Fitting a minibinder to a DUF4268 protein

A tryptophan on a beta strand is the landmark of this site, with a tyrosine nearby and arginines in the surrounding loops. The target is a DUF4268 domain-containing protein from Sorangium cellulosum, and the binder is a 65-residue miniprotein. Every structure and every effect on binding here is computed, not measured.

Target sequence: MKGEAYRRYFQVLIDELRDKHRPTGIRAALPQNWHSFQSGIAGVSYGSSFALGGRVRAEVYIDFGEADRNEAVFDRLYVQRSEIEASFGGPLEWERLDDRRACRIAAYRAGAIQDADTRLQEIRARAIERLLKLRTVFGSLLQRELRGQDGQPVPSL

Starting binder: MEEYLKSFDYEDAEKIFRQIIFGKNAKLMSEETAEEYLQILQDKYGFKYRYEEKSGKYENEEDLN

Here is the predicted structure of the unmutated complex.
Amino acid sequence: MKGEAYRRYFQVLIDELRDKHRPTGIRAALPQNWHSFQSGIAGVSYGSSFALGGRVRAEVYIDFGEADRNEAVFDRLYVQRSEIEASFGGPLEWERLDDRRACRIAAYRAGAIQDADTRLQEIRARAIERLLKLRTVFGSLLQRELRGQDGQPVPSL
Amino acid sequence: MEEYLKSFDYEDAEKIFRQIIFGKNAKLMSEETAEEYLQILQDKYGFKYRYEEKSGKYENEEDLN
Repeated sequence: MKGEAYRRYFQVLIDELRDKHRPTGIRAALPQNWHSFQSGIAGVSYGSSFALGGRVRAEVYIDFGEADRNEAVFDRLYVQRSEIEASFGGPLEWERLDDRRACRIAAYRAGAIQDADTRLQEIRARAIERLLKLRTVFGSLLQRELRGQDGQPVPSL
Repeated sequence: MEEYLKSFDYEDAEKIFRQIIFGKNAKLMSEETAEEYLQILQDKYGFKYRYEEKSGKYENEEDLN
């Protein structure tokens, strides 16, 4: 039951990103509470999830395969947090995910898959807007922070 | 779920395969569910994945060339 609701929700999200902004590369949603998008930077992805406690997030997810490397990059971004949040247009949650070896920077709002269809439409429209804003703010910033590893970009969302 | 995963053309199935590898690495799926879905896609489409010690993550073998 919930799986099909998630699939329908994310299918519309994927279709809108593909139709209005750029082909994403994936055309089908899965029956799961999350969806991930390639950023063009190995070890970095963007994504949206329905989280515990009736929340929905749009996020930057950082995992280079080593906790120390993830945390080093995260910490360099965190030092710039005031400027990053100003560019983003609002506060972000800065999460070192100690139990998952990864780091996450996310914008949350209230929402659950059981919400009425009109509310789900609003939640989805916001998630799309936040994902695009995350890409805009973090895309070049991460390329700069990772300079010296080969800064070859790959197409965005 | 098995029939849904087998319903894609090759190009879309590969992208789904990559999505599931991500979920496995990020612990967004149970190990059992991720392994089940990955096996279905491997059996139907011939994709392969492996743990890569240099990256500390499971990788699509296509990306390791």

The binder's second helix runs from the target's Arg27 loop to the strands bearing Trp34 and Tyr61. Each step mutates the template, meaning the best design so far, and is compared with it.

Step 1. Lys15→Gln comes with Leu28→Tyr. In the binder's second helix, Lys15 touches the target's Gly25 and Ile26, while Leu28, in the following loop, leans on Trp34. The prediction suggests far poorer binding. No reliable pose emerges, so neither mutation can be singled out, and the template stays.

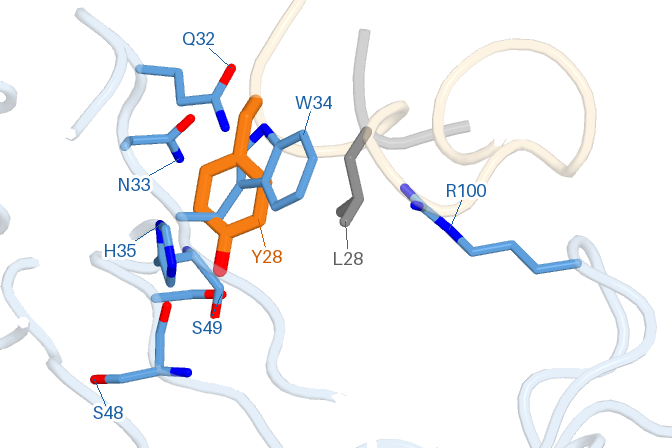
Leu28→Tyr overlaid on the earlier pose near target Gln32, Trp34 and His35, with the old side chain gray, the new one orange and target residues blue. These views use one predicted model apiece and draw its polar contacts as dashes; a bond that most other predictions lack is treated as absent in the text.

Step 2. Lys15→His alone replaces the lysine that lies against target Gly25 and Ile26 and hydrogen-bonds to the Gly25 backbone. Here's the takeaway: predicted binding improves greatly, and this becomes the template. Histidine makes the same contacts, so they don't explain the gain. Perhaps a compact, mostly neutral ring suits a spot beside the target's positive Arg27.

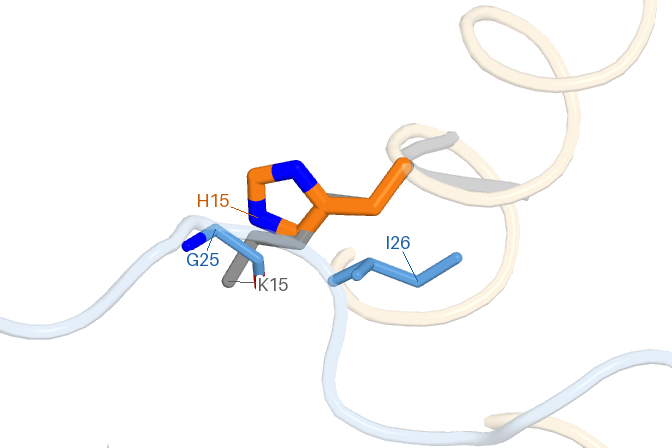
Lys15→His beside target Gly25 and Ile26.

Step 3. Leu28→Tyr is paired with Tyr37→Trp. Leu28 rests on target Trp34, and Tyr37, in the third helix, has no lasting contact. The variant is modelled as a much weaker binder and is dropped. It docks differently, with Tyr28 against target Gln32 and Trp34 and hydrogen-bonded to Asn33, and Trp37 on Leu30. The two larger rings may not fit the original arrangement together.

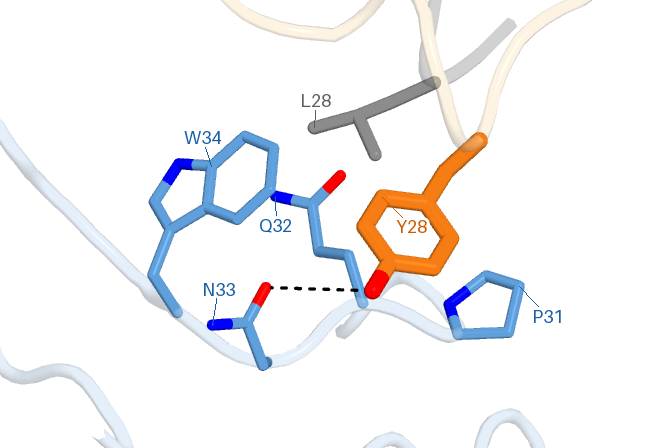
Leu28→Tyr near target Gln32, Asn33 and Trp34, with the old binder overlaid on the new pose.

Step 4. Tyr37→Trp by itself enlarges that third-helix residue with no steady partner. The computed result is parity with the template, which stays. Trp37 reaches target Leu30, Pro31 and Gln32, but binder Gln19 loses Leu30 and Trp34, so gains and losses may cancel. This mutation alone doesn't account for step 3.

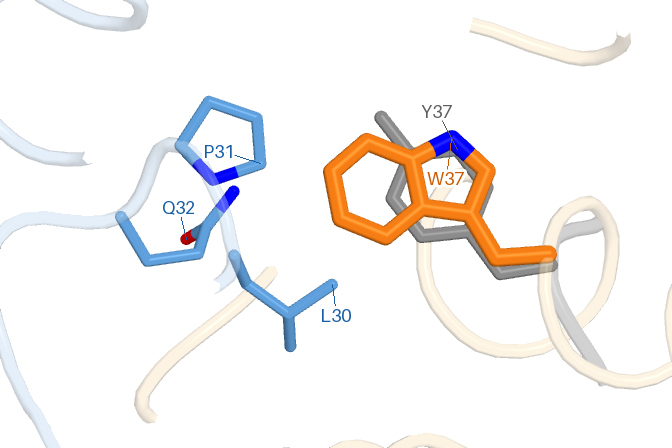
Tyr37→Trp beside target Leu30, Pro31 and Gln32.

Step 5. Lys27→Gly and Leu28→Tyr change neighbors in the binder's loop, where Lys27 grazes target Arg100 and Leu28 touches only Trp34. The prediction points to better binding, and both mutations enter the template. Tyr28 lies against target Trp34, Glu59 and Tyr61, hydrogen-bonds to Arg57, Glu59 and Arg104, and makes a backbone hydrogen bond to Trp34. Its ring and hydroxyl suit this aromatic and charged patch. Gly27 has no steady contact, but its flexibility may let the tyrosine settle as it did not in steps 1 and 3.

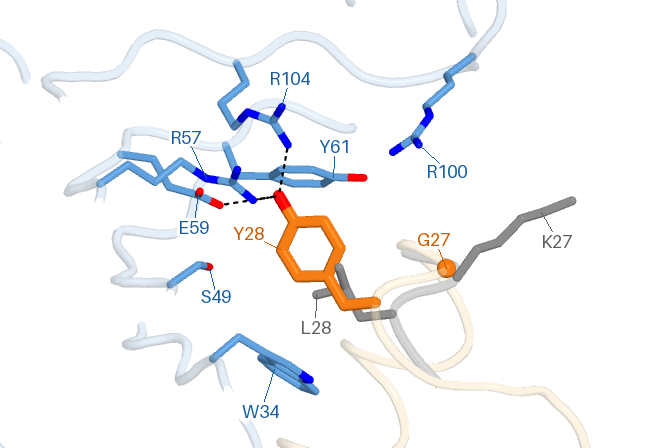
Leu28→Tyr and Lys27→Gly with target Trp34, Arg57, Glu59, Tyr61 and Arg104.

Step 6. Lys57→Leu alters a residue in the binder's second strand that hydrogen-bonds to the backbone of target Asp63 and touches Gly65. Expected binding deteriorates, so lysine stays. Leu57 touches Arg101 instead, and its nonpolar side chain cannot supply a hydrogen bond, a likely reason for the loss.

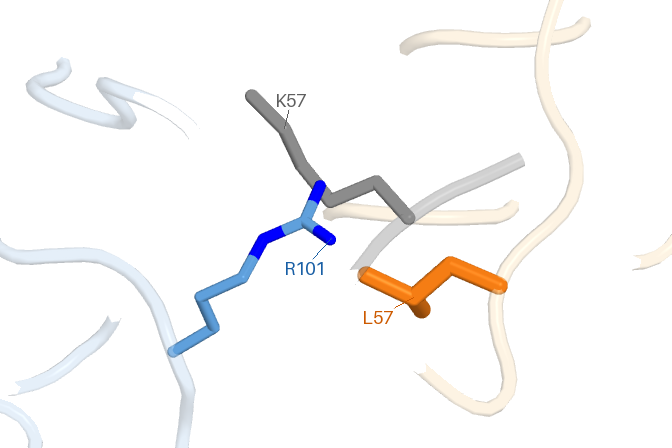
Lys57→Leu near target Arg101, with the old binder overlaid on the new pose.

Step 7. Glu11→Asp accompanies His15→Met in the second helix. Glu11 forms a salt bridge with target Arg27, and His15 sits against Gly25 and Ile26. The variant is predicted to be a weaker binder and is set aside. Met15 keeps both partners, but Asp11 loses its bridge, probably because it is shorter. Either mutation could contribute.

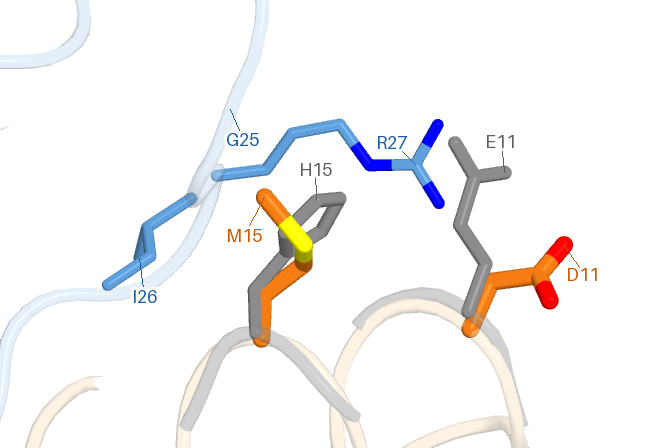
Glu11→Asp and His15→Met beside target Gly25, Ile26 and Arg27.

Step 8. Ala26→Arg comes with Gly56→Arg. Ala26, at the end of the second helix, touches target Tyr61, and Gly56 makes a backbone hydrogen bond to Arg101. The modelled result is a large loss, and the template stands. Arg26 gains a salt bridge with target Glu59 and a hydrogen bond to Ser45, but Arg56 gives up Arg101. The pose shifts, and binder Phe22 leaves Trp34 and Tyr61. The new polar links apparently cannot repay the disruption.

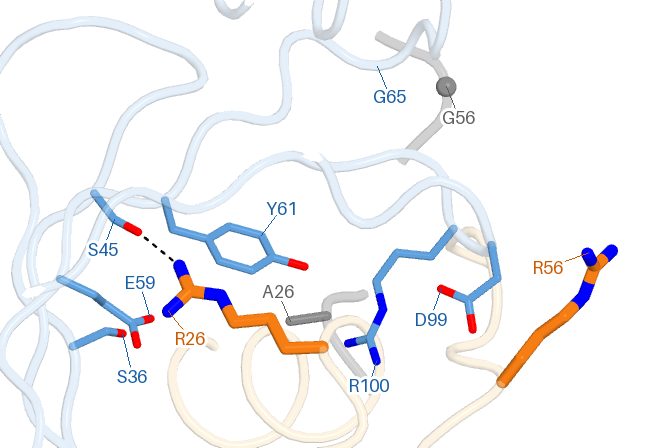
Ala26→Arg and Gly56→Arg with target Ser45, Glu59, Tyr61, Asp99 and Arg100.

Step 9. Tyr37→Trp returns, now on the template carrying Gly27 and Tyr28, where Tyr37 still has no steady partner. The calculation suggests poorer binding, so tyrosine stays. Trp37 touches target Leu30 and Pro31, and the contacts offer no clear cause. A mutation that is neutral in one background can be costly in another.

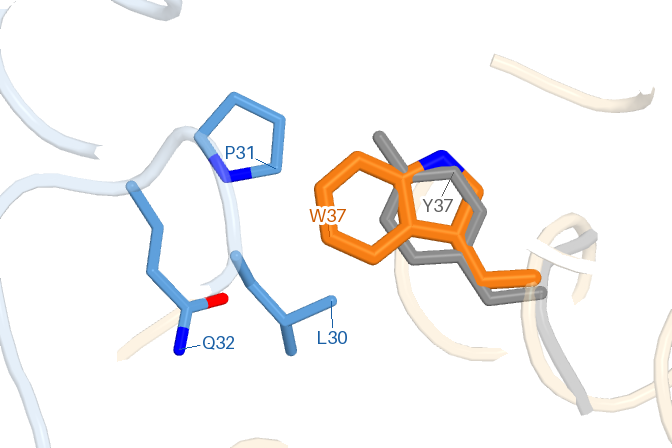
Tyr37→Trp near target Leu30, Pro31 and Gln32.

Step 10. Asp12→Glu and Ile16→Phe enlarge two second-helix residues. Asp12 forms a salt bridge with target Arg27, and Ile16 rests on Leu30. The upshot is that predicted binding falls sharply, and both are discarded. Glu12 keeps the bridge, and both new residues reach Ala28, but binder Gln19 loses contact with Ile26 and its close fit against Ser36. Extra bulk may nudge the helix out of place.

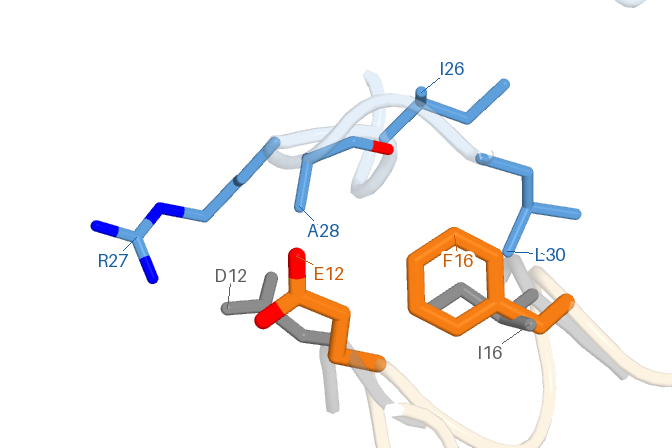
Asp12→Glu and Ile16→Phe with target Ile26, Arg27, Ala28 and Leu30.

Step 11. Asp9→Glu is combined with Tyr28→Leu. Asp9, in the loop before the second helix, pairs with target Arg27, while Tyr28 holds its network around Trp34 and Glu59. The variant is computed to be a far weaker binder and is not kept. Glu9 only brushes Arg27, and Leu28 retains just Trp34. Losing the tyrosine's hydrogen bonds probably matters, though the lost salt bridge may too.

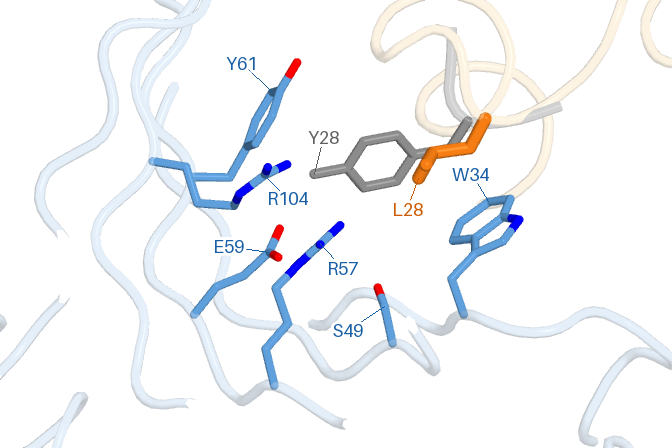
Tyr28→Leu with target Trp34, Arg57, Glu59, Tyr61 and Arg104.

Step 12. Glu11→Asp and Ala26→Ile change the binder's contacts with target Arg27 and Tyr61, respectively. Predicted binding lands far below the template, which stays. Asp11 again loses the bridge. Ile26 still touches Tyr61, but binder Phe22 no longer does, and Tyr28 loses its backbone bond to Trp34. As in step 8, a larger residue at 26 may crowd its neighbors, though neither step tests it alone.

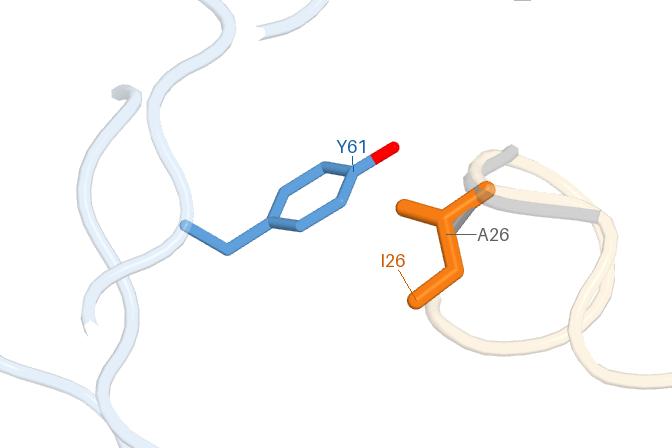
Ala26→Ile beside target Tyr61.

Step 13. Gly27→Lys and Tyr28→Lys replace the loop's contact-free glycine and the tyrosine lying against target Trp34, Glu59 and Tyr61. The prediction indicates much poorer binding, and the pair is dropped. There is no dependable pose to inspect, but removing the ring and adding positive charge near target Arg57 and Arg104 are plausible causes.

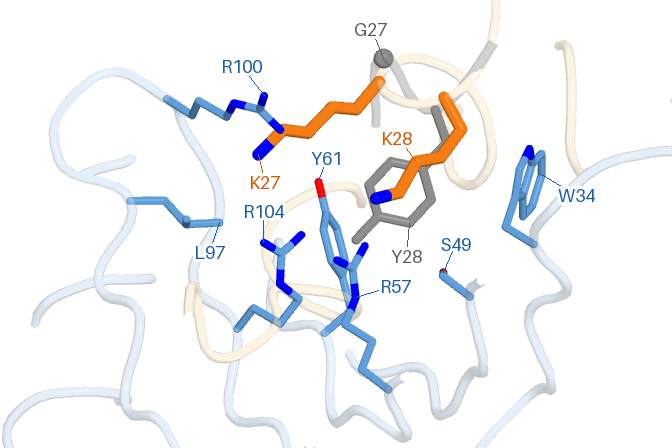
Gly27→Lys and Tyr28→Lys overlaid on the earlier pose near target Trp34, Arg57, Tyr61 and Arg104.

Step 14. Ser55→Thr adds a methyl group to a binder loop residue that skims target Phe64 and Gly65. Here, expected binding holds steady, and the template is unchanged. Thr55 makes the same glancing contacts, suggesting that this edge of the interface tolerates a small change.

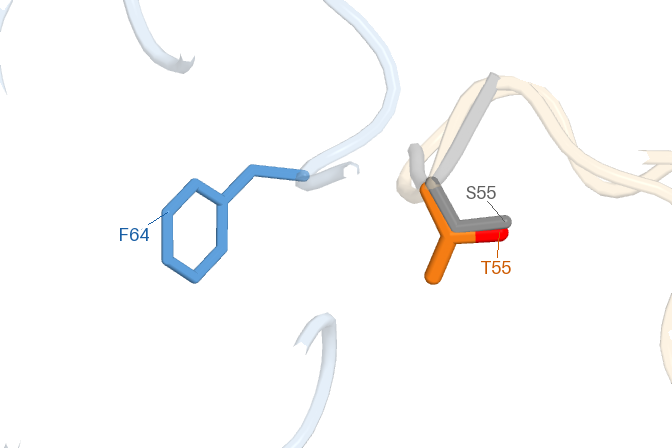
Ser55→Thr beside target Phe64.

Step 15. Gln19→Trp changes the middle of the second helix, where glutamine touches target Ile26, Trp34, His35 and Ser36 and hydrogen-bonds to the Ser36 backbone. The variant is modelled as a much poorer binder, so glutamine stays. Trp19 adds Leu30 and still hydrogen-bonds to Ser36, but no longer to its backbone. A slim amide probably fits this strand better than a bulky ring.

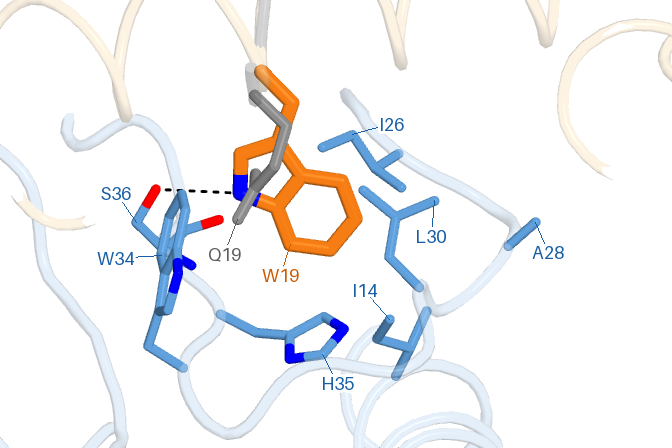
Gln19→Trp among target Ile26, Leu30, Trp34, His35 and Ser36.

Step 16. Glu11→Lys and Asp12→Arg reverse the charges of two binder residues that form salt bridges with target Arg27. The computed outcome is a steep loss, and neither is kept. No trustworthy pose is found, consistent with attraction to the arginine turning into repulsion.

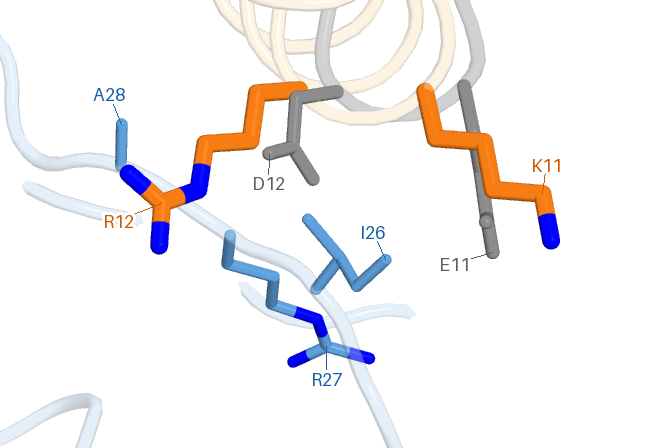
Glu11→Lys and Asp12→Arg near target Ile26, Arg27 and Ala28.

Step 17. Asn60→Phe alters a second-strand residue with no steady target contact. The prediction suggests far poorer binding, so asparagine stays. Phe60 has no steady partner either, and the contacts explain little. An effect on the binder's own fold is possible.

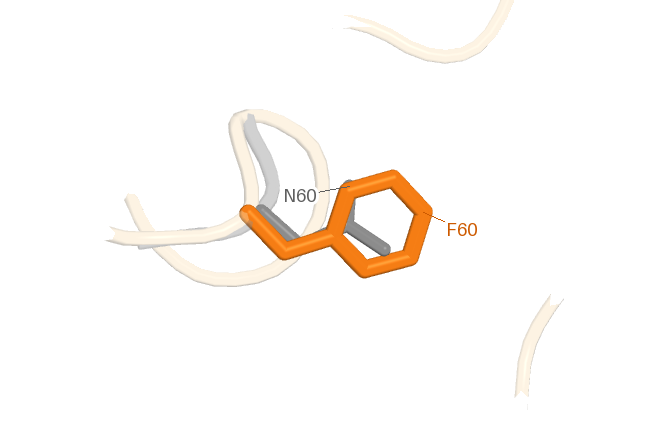
Asn60→Phe, with no target residue close enough to draw.

Step 18. Gly23→Met adds a side chain where the second helix just grazes target Trp34. The takeaway is that predicted binding drops heavily, and glycine stays. No convincing pose forms, perhaps because methionine fills space the helix needs to approach Trp34.

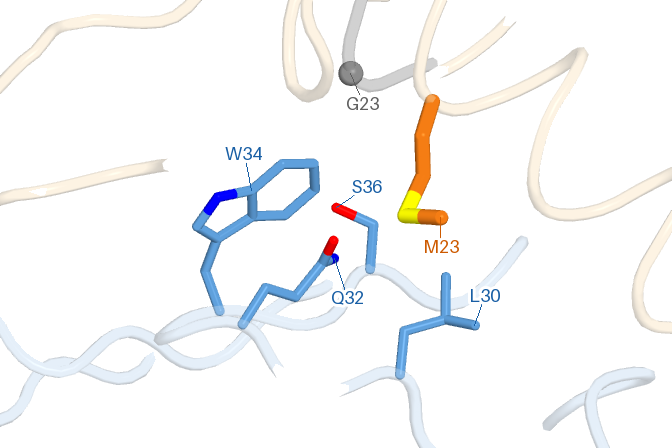
Gly23→Met near target Leu30, Gln32, Trp34 and Ser36.

The best design is the one from step 5, carrying Lys15→His, Lys27→Gly and Leu28→Tyr. It has a confidently modelled interface and is predicted to bind far better than the start.

Final binder: MEEYLKSFDYEDAEHIFRQIIFGKNAGYMSEETAEEYLQILQDKYGFKYRYEEKSGKYENEEDLN

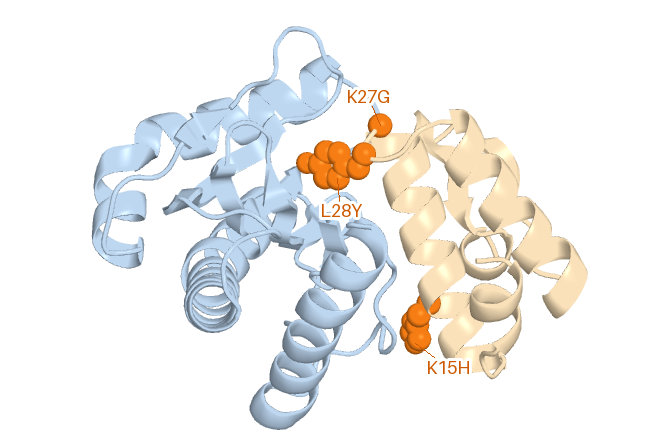
The final complex, with the target pale blue, the binder pale orange and side chains that differ from the start as orange spheres.

So what does this target want? Around its Trp34 and Tyr61, the predictions favor aromatic residues on the binder: Phe22, and Tyr28 when paired with Gly27, hydrogen-bonding to the target's Arg57, Glu59 and Arg104. Facing target Arg27, they favor the acidic Asp9, Glu11 and Asp12 at their original lengths. Elsewhere on the binder, they favor His15 against the Gly25 loop, Ile16 on Leu30, and Gln19 and Lys57 for hydrogen bonds to the target's backbone.

They argue against positive charge facing Arg27 and against bulk at binder positions 19, 23 and 60. The same may hold at 16, 26 and 56, though those change only in pairs. Trp37 brings no predicted benefit despite its added contacts, so extra reach seems worthwhile only when the existing fit survives.